An isoleucine near the start of a target helix stood out at this site, with side chains from both binder helices gathered around it. The target was sperm flagellar protein 1 isoform X2 from the elegans subgroup, possibly just one domain of it, and the binder was a 66-residue minibinder.

Target sequence: MHTVSGKNLSIEEVEDVQKWLLQNSISTHRLRREFSDVLPLAEVLKRDYPRLIDLHNYPKKSSVQLKLANWETFNFKVLSKFNMTLSRDFMDQLANGVNGAAEVLLHEVIRLEKRQRVAEERNASLRQEQAWEENDEVKTVVVNKQPGQGHYY

Starting binder: SDSSESEESAEEIILIIIYLLQYLRNFKEDGDSEQYRRAYRLIMSRLRELAKRGGDEAVAEIRSQL

Modelled complex:
Amino acid sequence: MHTVSGKNLSIEEVEDVQKWLLQNSISTHRLRREFSDVLPLAEVLKRDYPRLIDLHNYPKKSSVQLKLANWETFNFKVLSKFNMTLSRDFMDQLANGVNGAAEVLLHEVIRLEKRQRVAEERNASLRQEQAWEENDEVKTVVVNKQPGQGHYY
Amino acid sequence: SDSSESEESAEEIILIIIYLLQYLRNFKEDGDSEQYRRAYRLIMSRLRELAKRGGDEAVAEIRSQL
Repeated sequence: MHTVSGKNLSIEEVEDVQKWLLQNSISTHRLRREFSDVLPLAEVLKRDYPRLIDLHNYPKKSSVQLKLANWETFNFKVLSKFNMTLSRDFMDQLANGVNGAAEVLLHEVIRLEKRQRVAEERNASLRQEQAWEENDEVKTVVVNKQPGQGHYY
Repeated sequence: SDSSESEESAEEIILIIIYLLQYLRNFKEDGDSEQYRRAYRLIMSRLRELAKRGGDEAVAEIRSQL
């Protein structure tokens, strides 16, 4: 379990966040104004995780308390699937729009996306290796009967 | 390769530098000398990249803020 609690970023990590924002067409102004609510982040992540993220769970909110509730829901339903959790204090910082909190969260999202890409590449390589070996092996048939039965990321 | 496939545009480099300048100011105000020096070096590196892309006016303007 990786708990995110609002650590200060190095300047190199800050630059990585800015590059990510540019890649996703998110201005610094939008970051400061909108990422106190979870919906903008959920919209970005929906592109890569369409079955995990249901945007109907995160209607736009205007109050800190309602934004905090959205963050708690996102933390439980989405981030927990990646073995990640946000502390209550950090979710409160996000919902209040505390300067720097959104950047810490985005740094953690960048790390998560990198880990998911590495895992996908490794699994693709393993499936290719298994396909070459399966002409002689029976025991993988049961395992691969429903490859989509697992979690979608 | 010569990095042409992964190069940021001059406009993108400017936006990166402006963002880093906010942190440079914060480190100065906080007295965090180590992070201030690291931020300053990174910004200077990005200014050199901007100059290579013909952004000399933007380089001069940004340097005046340092």

The isoleucine was the target's Ile11. In the starting design, the binder's first helix lay along the target from Ile11 to Leu22, while its second helix contributed salt bridges to the target's Glu12 and Glu15. All structures and outcomes here reflect how a computational model saw the interface, and none was measured in a lab.

## Tyr23 to Met

The Tyr23 to Met variant's predicted grip on the target was far looser than that of the starting design. Tyr23, on the binder's first helix, had rested against the target's Ile11 and Val14. With methionine there, the model could not place the binder reliably. Methionine is hydrophobic but narrow and flexible, so the broad, rigid ring may have been what this patch needed.

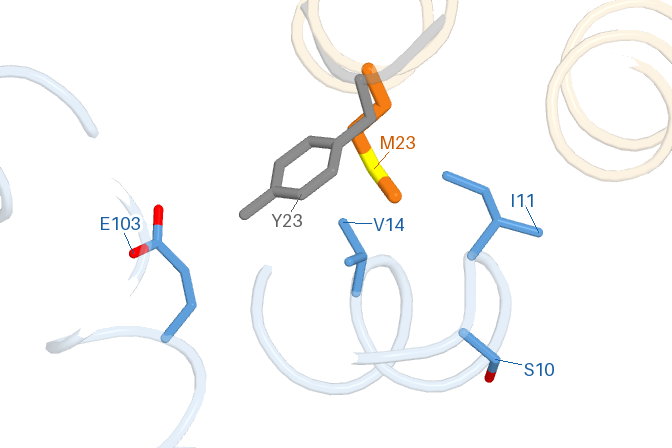
Tyr23 to Met, laid onto the earlier pose, with the old side chain in gray, the new one in orange and the target's Ser10, Ile11, Val14 and Glu103 in blue. These views use one predicted model apiece and draw its polar contacts as dashes; a bond that most other predictions lack is treated as absent in the text.

## Leu42 to Phe

Swapping Leu42 to Phe seemed to hurt predicted binding, and the starting design was kept. From the binder's second helix, Leu42 had touched the target's Ile11 and Glu15. The variant had no dependable pose from which to read new contacts. Phenylalanine preserves the nonpolar character, which suggests that its larger, flatter shape was the difficulty.

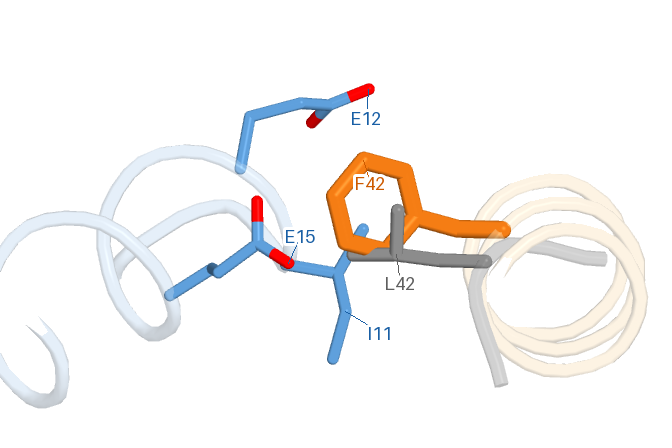
Leu42 to Phe beside the target's Ile11, Glu12 and Glu15.

## Tyr23 to Asp

The Tyr23 to Asp variant was predicted to bind much less strongly than the best design so far. The ring that had covered the target's Ile11 and Val14 became a short carboxylate, and the binder's position became uncertain. Aspartate offers little surface to hydrophobic neighbors and is costly to shield from water, so it probably left this patch poorly covered.

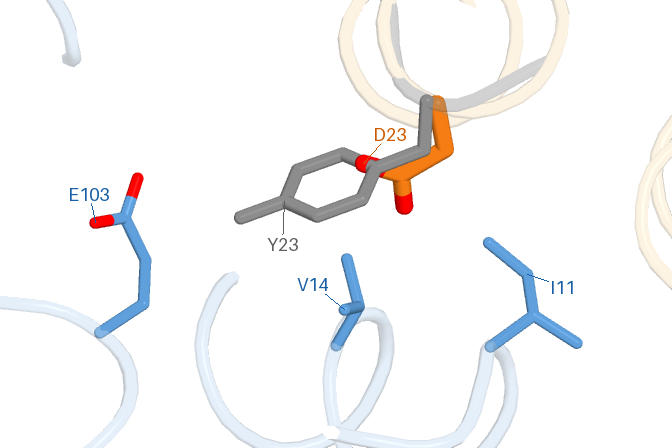
Tyr23 to Asp, superimposed on the earlier pose, near the target's Ile11, Val14 and Glu103.

## Phe27 to Met

With Phe27 swapped to Met, the modelled grip was looser than before. Phe27 sat one turn beyond Tyr23 on the binder's first helix and leaned on the target's Ile11. No trustworthy arrangement emerged for the variant. As at position 23, a flexible hydrophobic chain appeared to be an incomplete substitute for an aromatic ring.

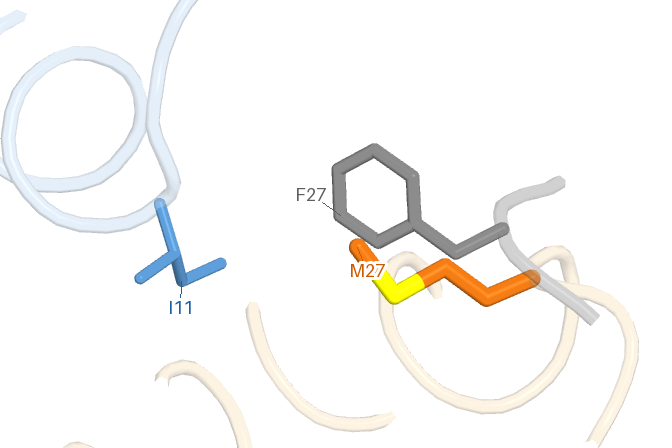
Phe27 to Met next to the target's Ile11.

## Phe27 to Lys

Changing Phe27 to Lys seemed to do heavy damage to predicted binding. The phenyl ring against the target's Ile11 gave way to a flexible chain with a charged tip, and the model again failed to settle on a pose. Lysine fared worse than methionine, plausibly because it both removed the ring and brought charge to a nonpolar contact.

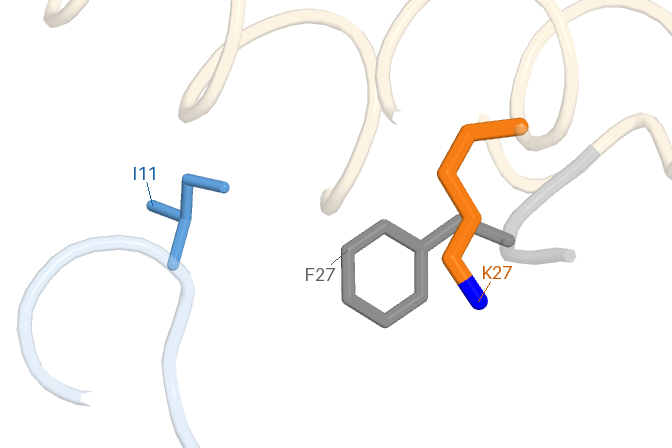
Phe27 to Lys next to the target's Ile11.

## Gln35 to Thr

The Gln35 to Thr variant was expected to bind far less strongly than the best design so far. Gln35, on the binder's second helix, had only grazed the target's Ser10 and Ile11, yet its replacement left the docking in doubt. So faint a contact does not explain the size of the loss. Threonine's shorter reach or its poorer fit within helices may have contributed.

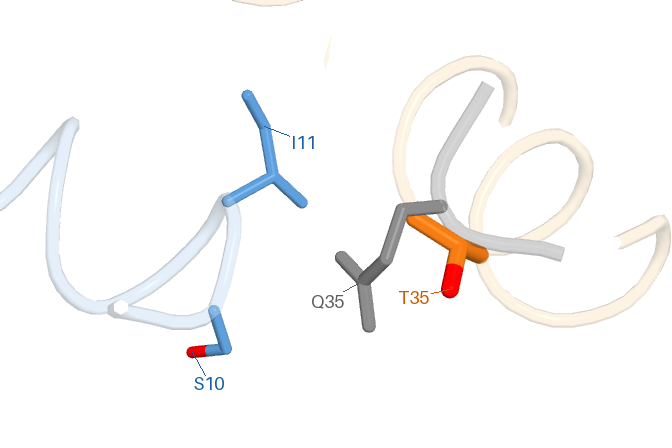
Gln35 to Thr near the target's Ser10 and Ile11.

## Leu42 to Asn

The Leu42 to Asn variant's computed hold on the target was much looser than before. Leucine had lain against the target's Ile11 and Glu15, whereas the asparagine variant could not be positioned with confidence. The two side chains are similar in shape, but asparagine is polar. Taken with the phenylalanine result, this suggested that the position needed both hydrophobicity and roughly leucine's size.

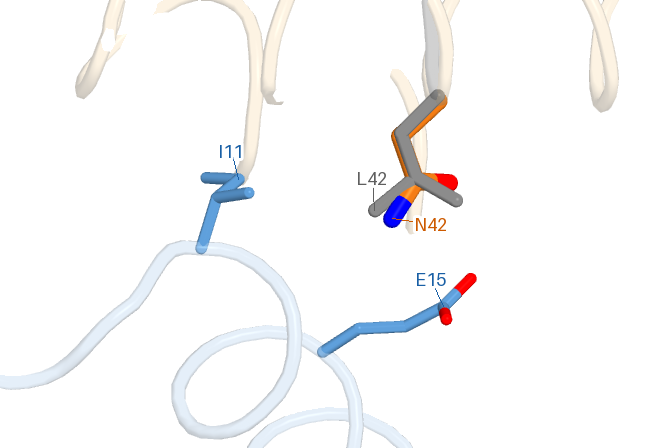
Leu42 to Asn, placed on the earlier pose, with the target's Ile11 and Glu15.

## Glu8 to Phe

Swapping Glu8 to Phe seemed to help predicted binding greatly, and this variant became the best design so far. Glu8, in the loop ahead of the binder's first helix, had formed a salt bridge with the target's Lys19. Phenylalanine instead lay against Lys19, Leu22 and Gln23. Elsewhere, the binder's Gln35 gained a hydrogen bond to the backbone of the target's Ile11.

An exposed salt bridge is often worth little, because water competes for both charges. The ring probably gained more by covering the target's Leu22 and the nonpolar stems of the lysine and glutamine.

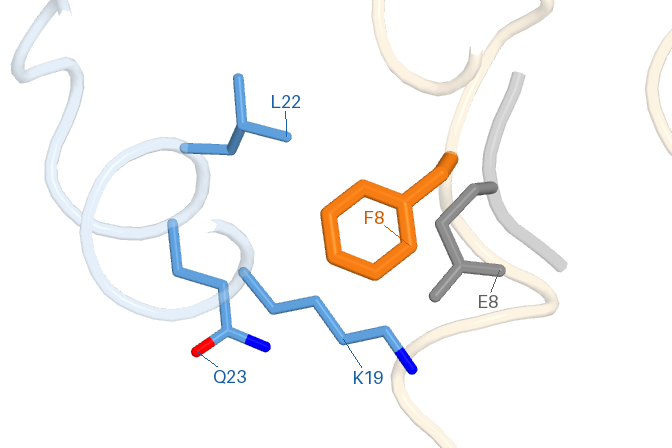
Glu8 to Phe with the target's Lys19, Leu22 and Gln23.

## Tyr19 to Gln

The Tyr19 to Gln variant was predicted to bind more strongly than the best design so far, and the swap was carried forward alongside Phe8. On the binder's first helix, Tyr19 had contacted the target's Val14, Gln18 and Thr28 and hydrogen-bonded to Glu103. Glutamine retained Gln18 and Thr28 but gave up the rest. The contacts alone do not account for the gain, although a slimmer polar side chain may have fitted these polar neighbors more easily.

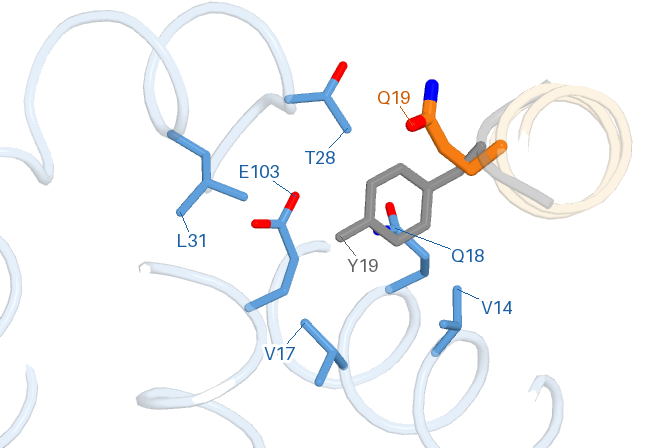
Tyr19 to Gln among target residues including Val14, Gln18, Thr28 and Glu103.

## Ser45 to Lys

The modelled grip of the Ser45 to Lys variant was essentially no tighter or looser than before, so serine stayed. Neither residue at this position on the binder's second helix kept up any contact with the target. The added charge presumably sat in solvent, where it had little influence on the interface.

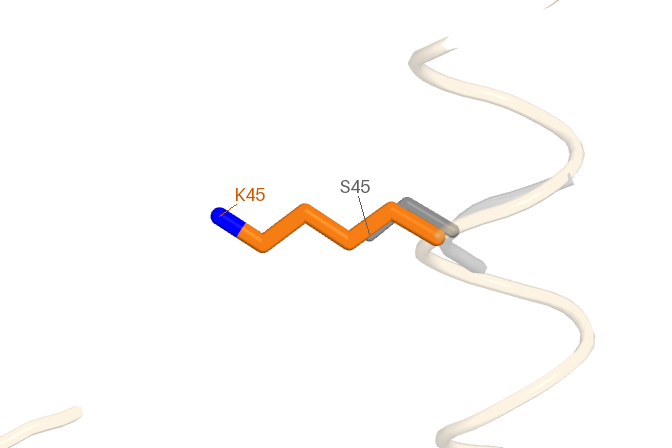
Ser45 to Lys, with no target residue close enough to be drawn.

## Glu12 to Gln

Swapping the binder's Glu12 to Gln seemed not to matter for predicted binding, and it was not adopted. Both side chains, on the first helix, rested on the target's Leu22. They share the same nonpolar stem, so the contact probably depended on that stem more than on the charge at its end.

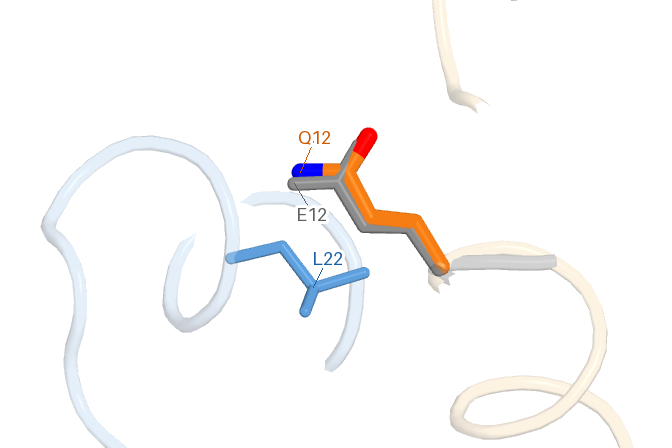
The binder's Glu12 to Gln swap beside the target's Leu22.

## Gln35 to Ser

The Gln35 to Ser variant was computed to bind far less strongly than the best design so far. By this stage, the binder's Gln35 lay against the target's Ser10 and hydrogen-bonded to the backbone of Ile11. With serine, no convincing pose remained. Backbone groups at the start of a helix lack their usual partners, and glutamine's long amide can supply one. Serine and threonine may both have been too short, though threonine had failed before that bond appeared.

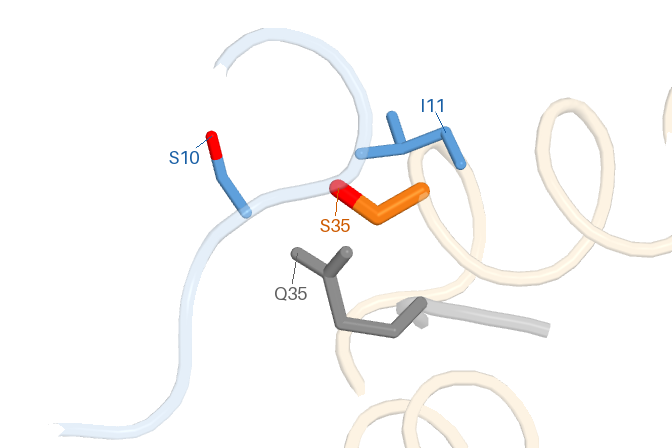
Gln35 to Ser near the target's Ser10 and Ile11.

## Leu20 to Asn

For Leu20 to Asn, the predicted grip was far looser than before. Leu20, on the binder's first helix, had met the target's Ile11 and Glu15, the same partners as the binder's Leu42. The variant's placement was unreliable. As at position 42, a polar amide probably disrupted the hydrophobic cluster around Ile11, and asparagine's weak helix preference may have added to the cost.

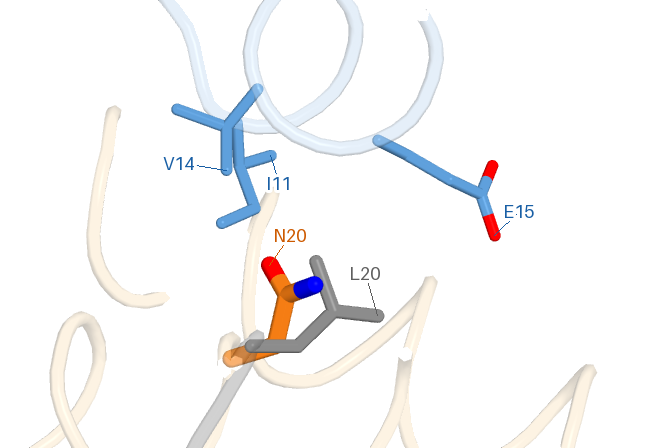
Leu20 to Asn, overlaid on the earlier pose, with the target's Ile11, Val14 and Glu15.

## Ile16 to Ser

Changing Ile16 to Ser seemed to make little difference to predicted binding, and isoleucine was retained. From the binder's first helix, Ile16 had touched the target's Glu15, Lys19 and Leu22. With serine the binder shifted, and residue 16 formed hydrogen bonds with the target's Gln18, including one involving backbone.

The binder's Gln19 gained hydrogen bonds to the target's Gln18 and Glu103, and its Leu20 reached Gln18. Meanwhile, its Phe8 lost Lys19 and Gln23, and its Glu12 lost Leu22. New polar contacts apparently offset the lost packing, so a similar outcome concealed a different interface.

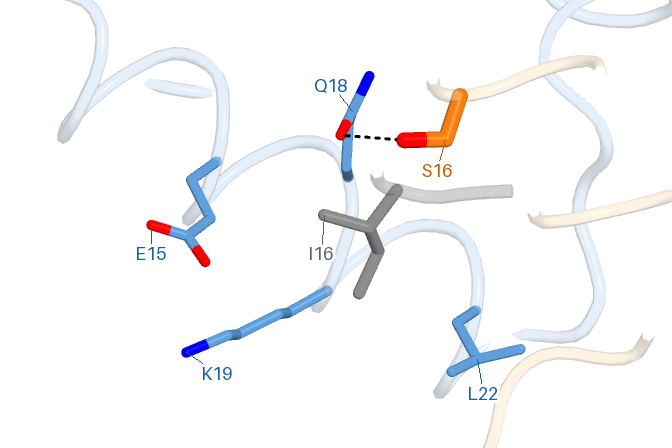
Ile16 to Ser with the target's Glu15, Gln18, Lys19 and Leu22.

## Ala39 to Val

The Ala39 to Val variant was predicted to bind much less strongly than the best design so far. Ala39, on the binder's second helix, had sat directly against the target's Ile11, and valine left the model without a clear pose. There was probably no room for the extra methyl groups, whose branching close to the backbone also suits a helix less well.

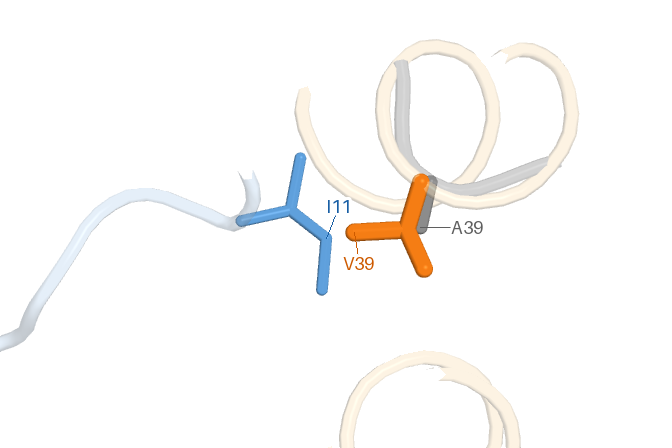
Ala39 to Val, set onto the earlier pose, beside the target's Ile11.

## Phe8 to Tyr

The Phe8 to Tyr variant's computed grip was far looser than before. In the binder's loop, phenylalanine had covered the target's Lys19, Leu22 and Gln23. Tyrosine kept only Leu22 and hydrogen-bonded to the backbone of Gln18, while the whole binder moved.

The binder's Leu15 now met the target's His29, its Arg38 met Ile11, and its Gln19 bonded to Glu103. However, its Glu12 and Ile16 both left Leu22, and Ile16 also left Glu15. The hydroxyl's need for a partner may have drawn the ring out of position, at the expense of nearby packing.

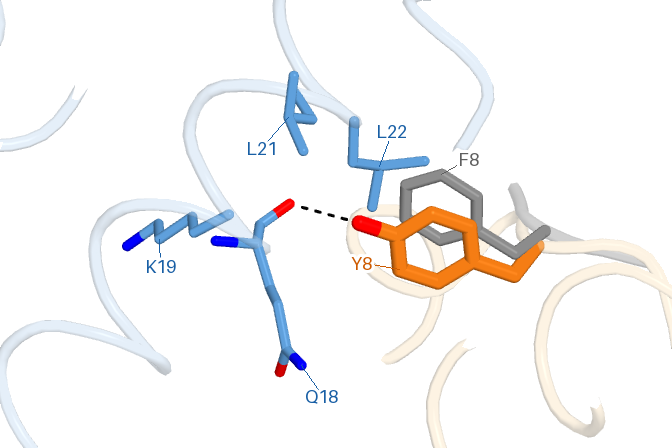
Phe8 to Tyr, with the old binder laid onto the new pose, near the target's Gln18, Lys19, Leu21 and Leu22.

## Tyr23 to Val

Swapping Tyr23 to Val seemed to hurt predicted binding severely. The binder's tyrosine had spanned the target's Ile11 and Val14, but in a shifted pose valine touched Val14 and Gln18 instead. The binder's Leu15 gained the target's Leu22, its Arg38 gained Ile11, and its Gln35 bonded to the backbone of Leu9. Its Phe8 lost Leu22 and Gln23, and its Gln19 lost Thr28. Valine, like methionine and aspartate, probably could not fill the ring's space.

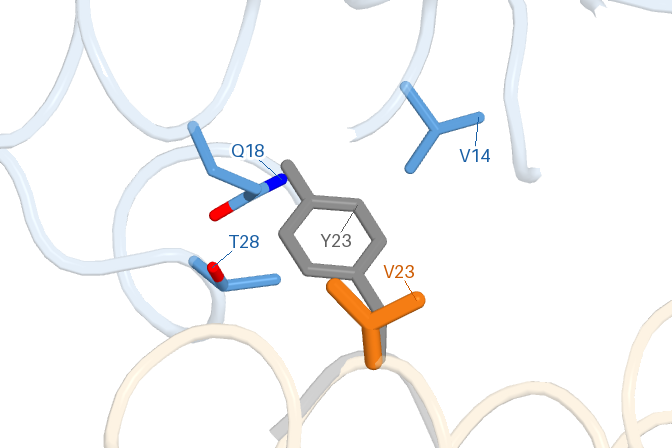
Tyr23 to Val, with the old binder laid onto the new pose, near the target's Val14, Gln18 and Thr28.

## The final design

The best design overall carried Glu8 to Phe and Tyr19 to Gln. It was predicted to bind far better than the starting design, with a confidently modelled interface.

Final binder: SDSSESEFSAEEIILIIIQLLQYLRNFKEDGDSEQYRRAYRLIMSRLRELAKRGGDEAVAEIRSQL

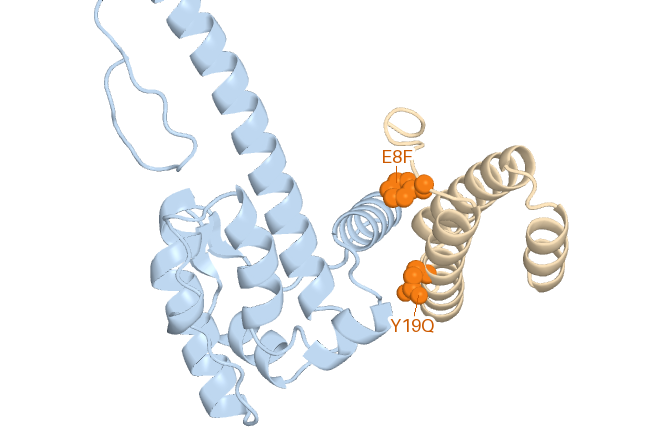
The final complex, with the target in pale blue, the binder in pale orange and the side chains that differ from the start as orange spheres.

## What the target wants

The predictions favored a close hydrophobic fit around the target's Ile11. On the binder, this meant aromatic rings at 23 and 27, leucines at 20 and 42, and a small alanine at 39. Glutamine was preferred at 35, where it reached the target's backbone. Further along, the target's Lys19, Leu22 and Gln23 favored phenylalanine at binder position 8, and its Gln18 and Thr28 favored glutamine over tyrosine at position 19.

The binder's Arg38 and Arg46 formed salt bridges with the target's Glu12 and Glu15 respectively, with Arg46 also near the like charge of Lys19, but neither arginine was varied. Binder positions 12 and 45 tolerated the swaps tried, and position 16 accepted serine with a change of pose.

The predictions argued against polar or charged replacements in the cluster around Ile11, removing either ring there, adding bulk at 39 or 42, shortening the side chain at 35, and putting a hydroxyl on the ring at 8.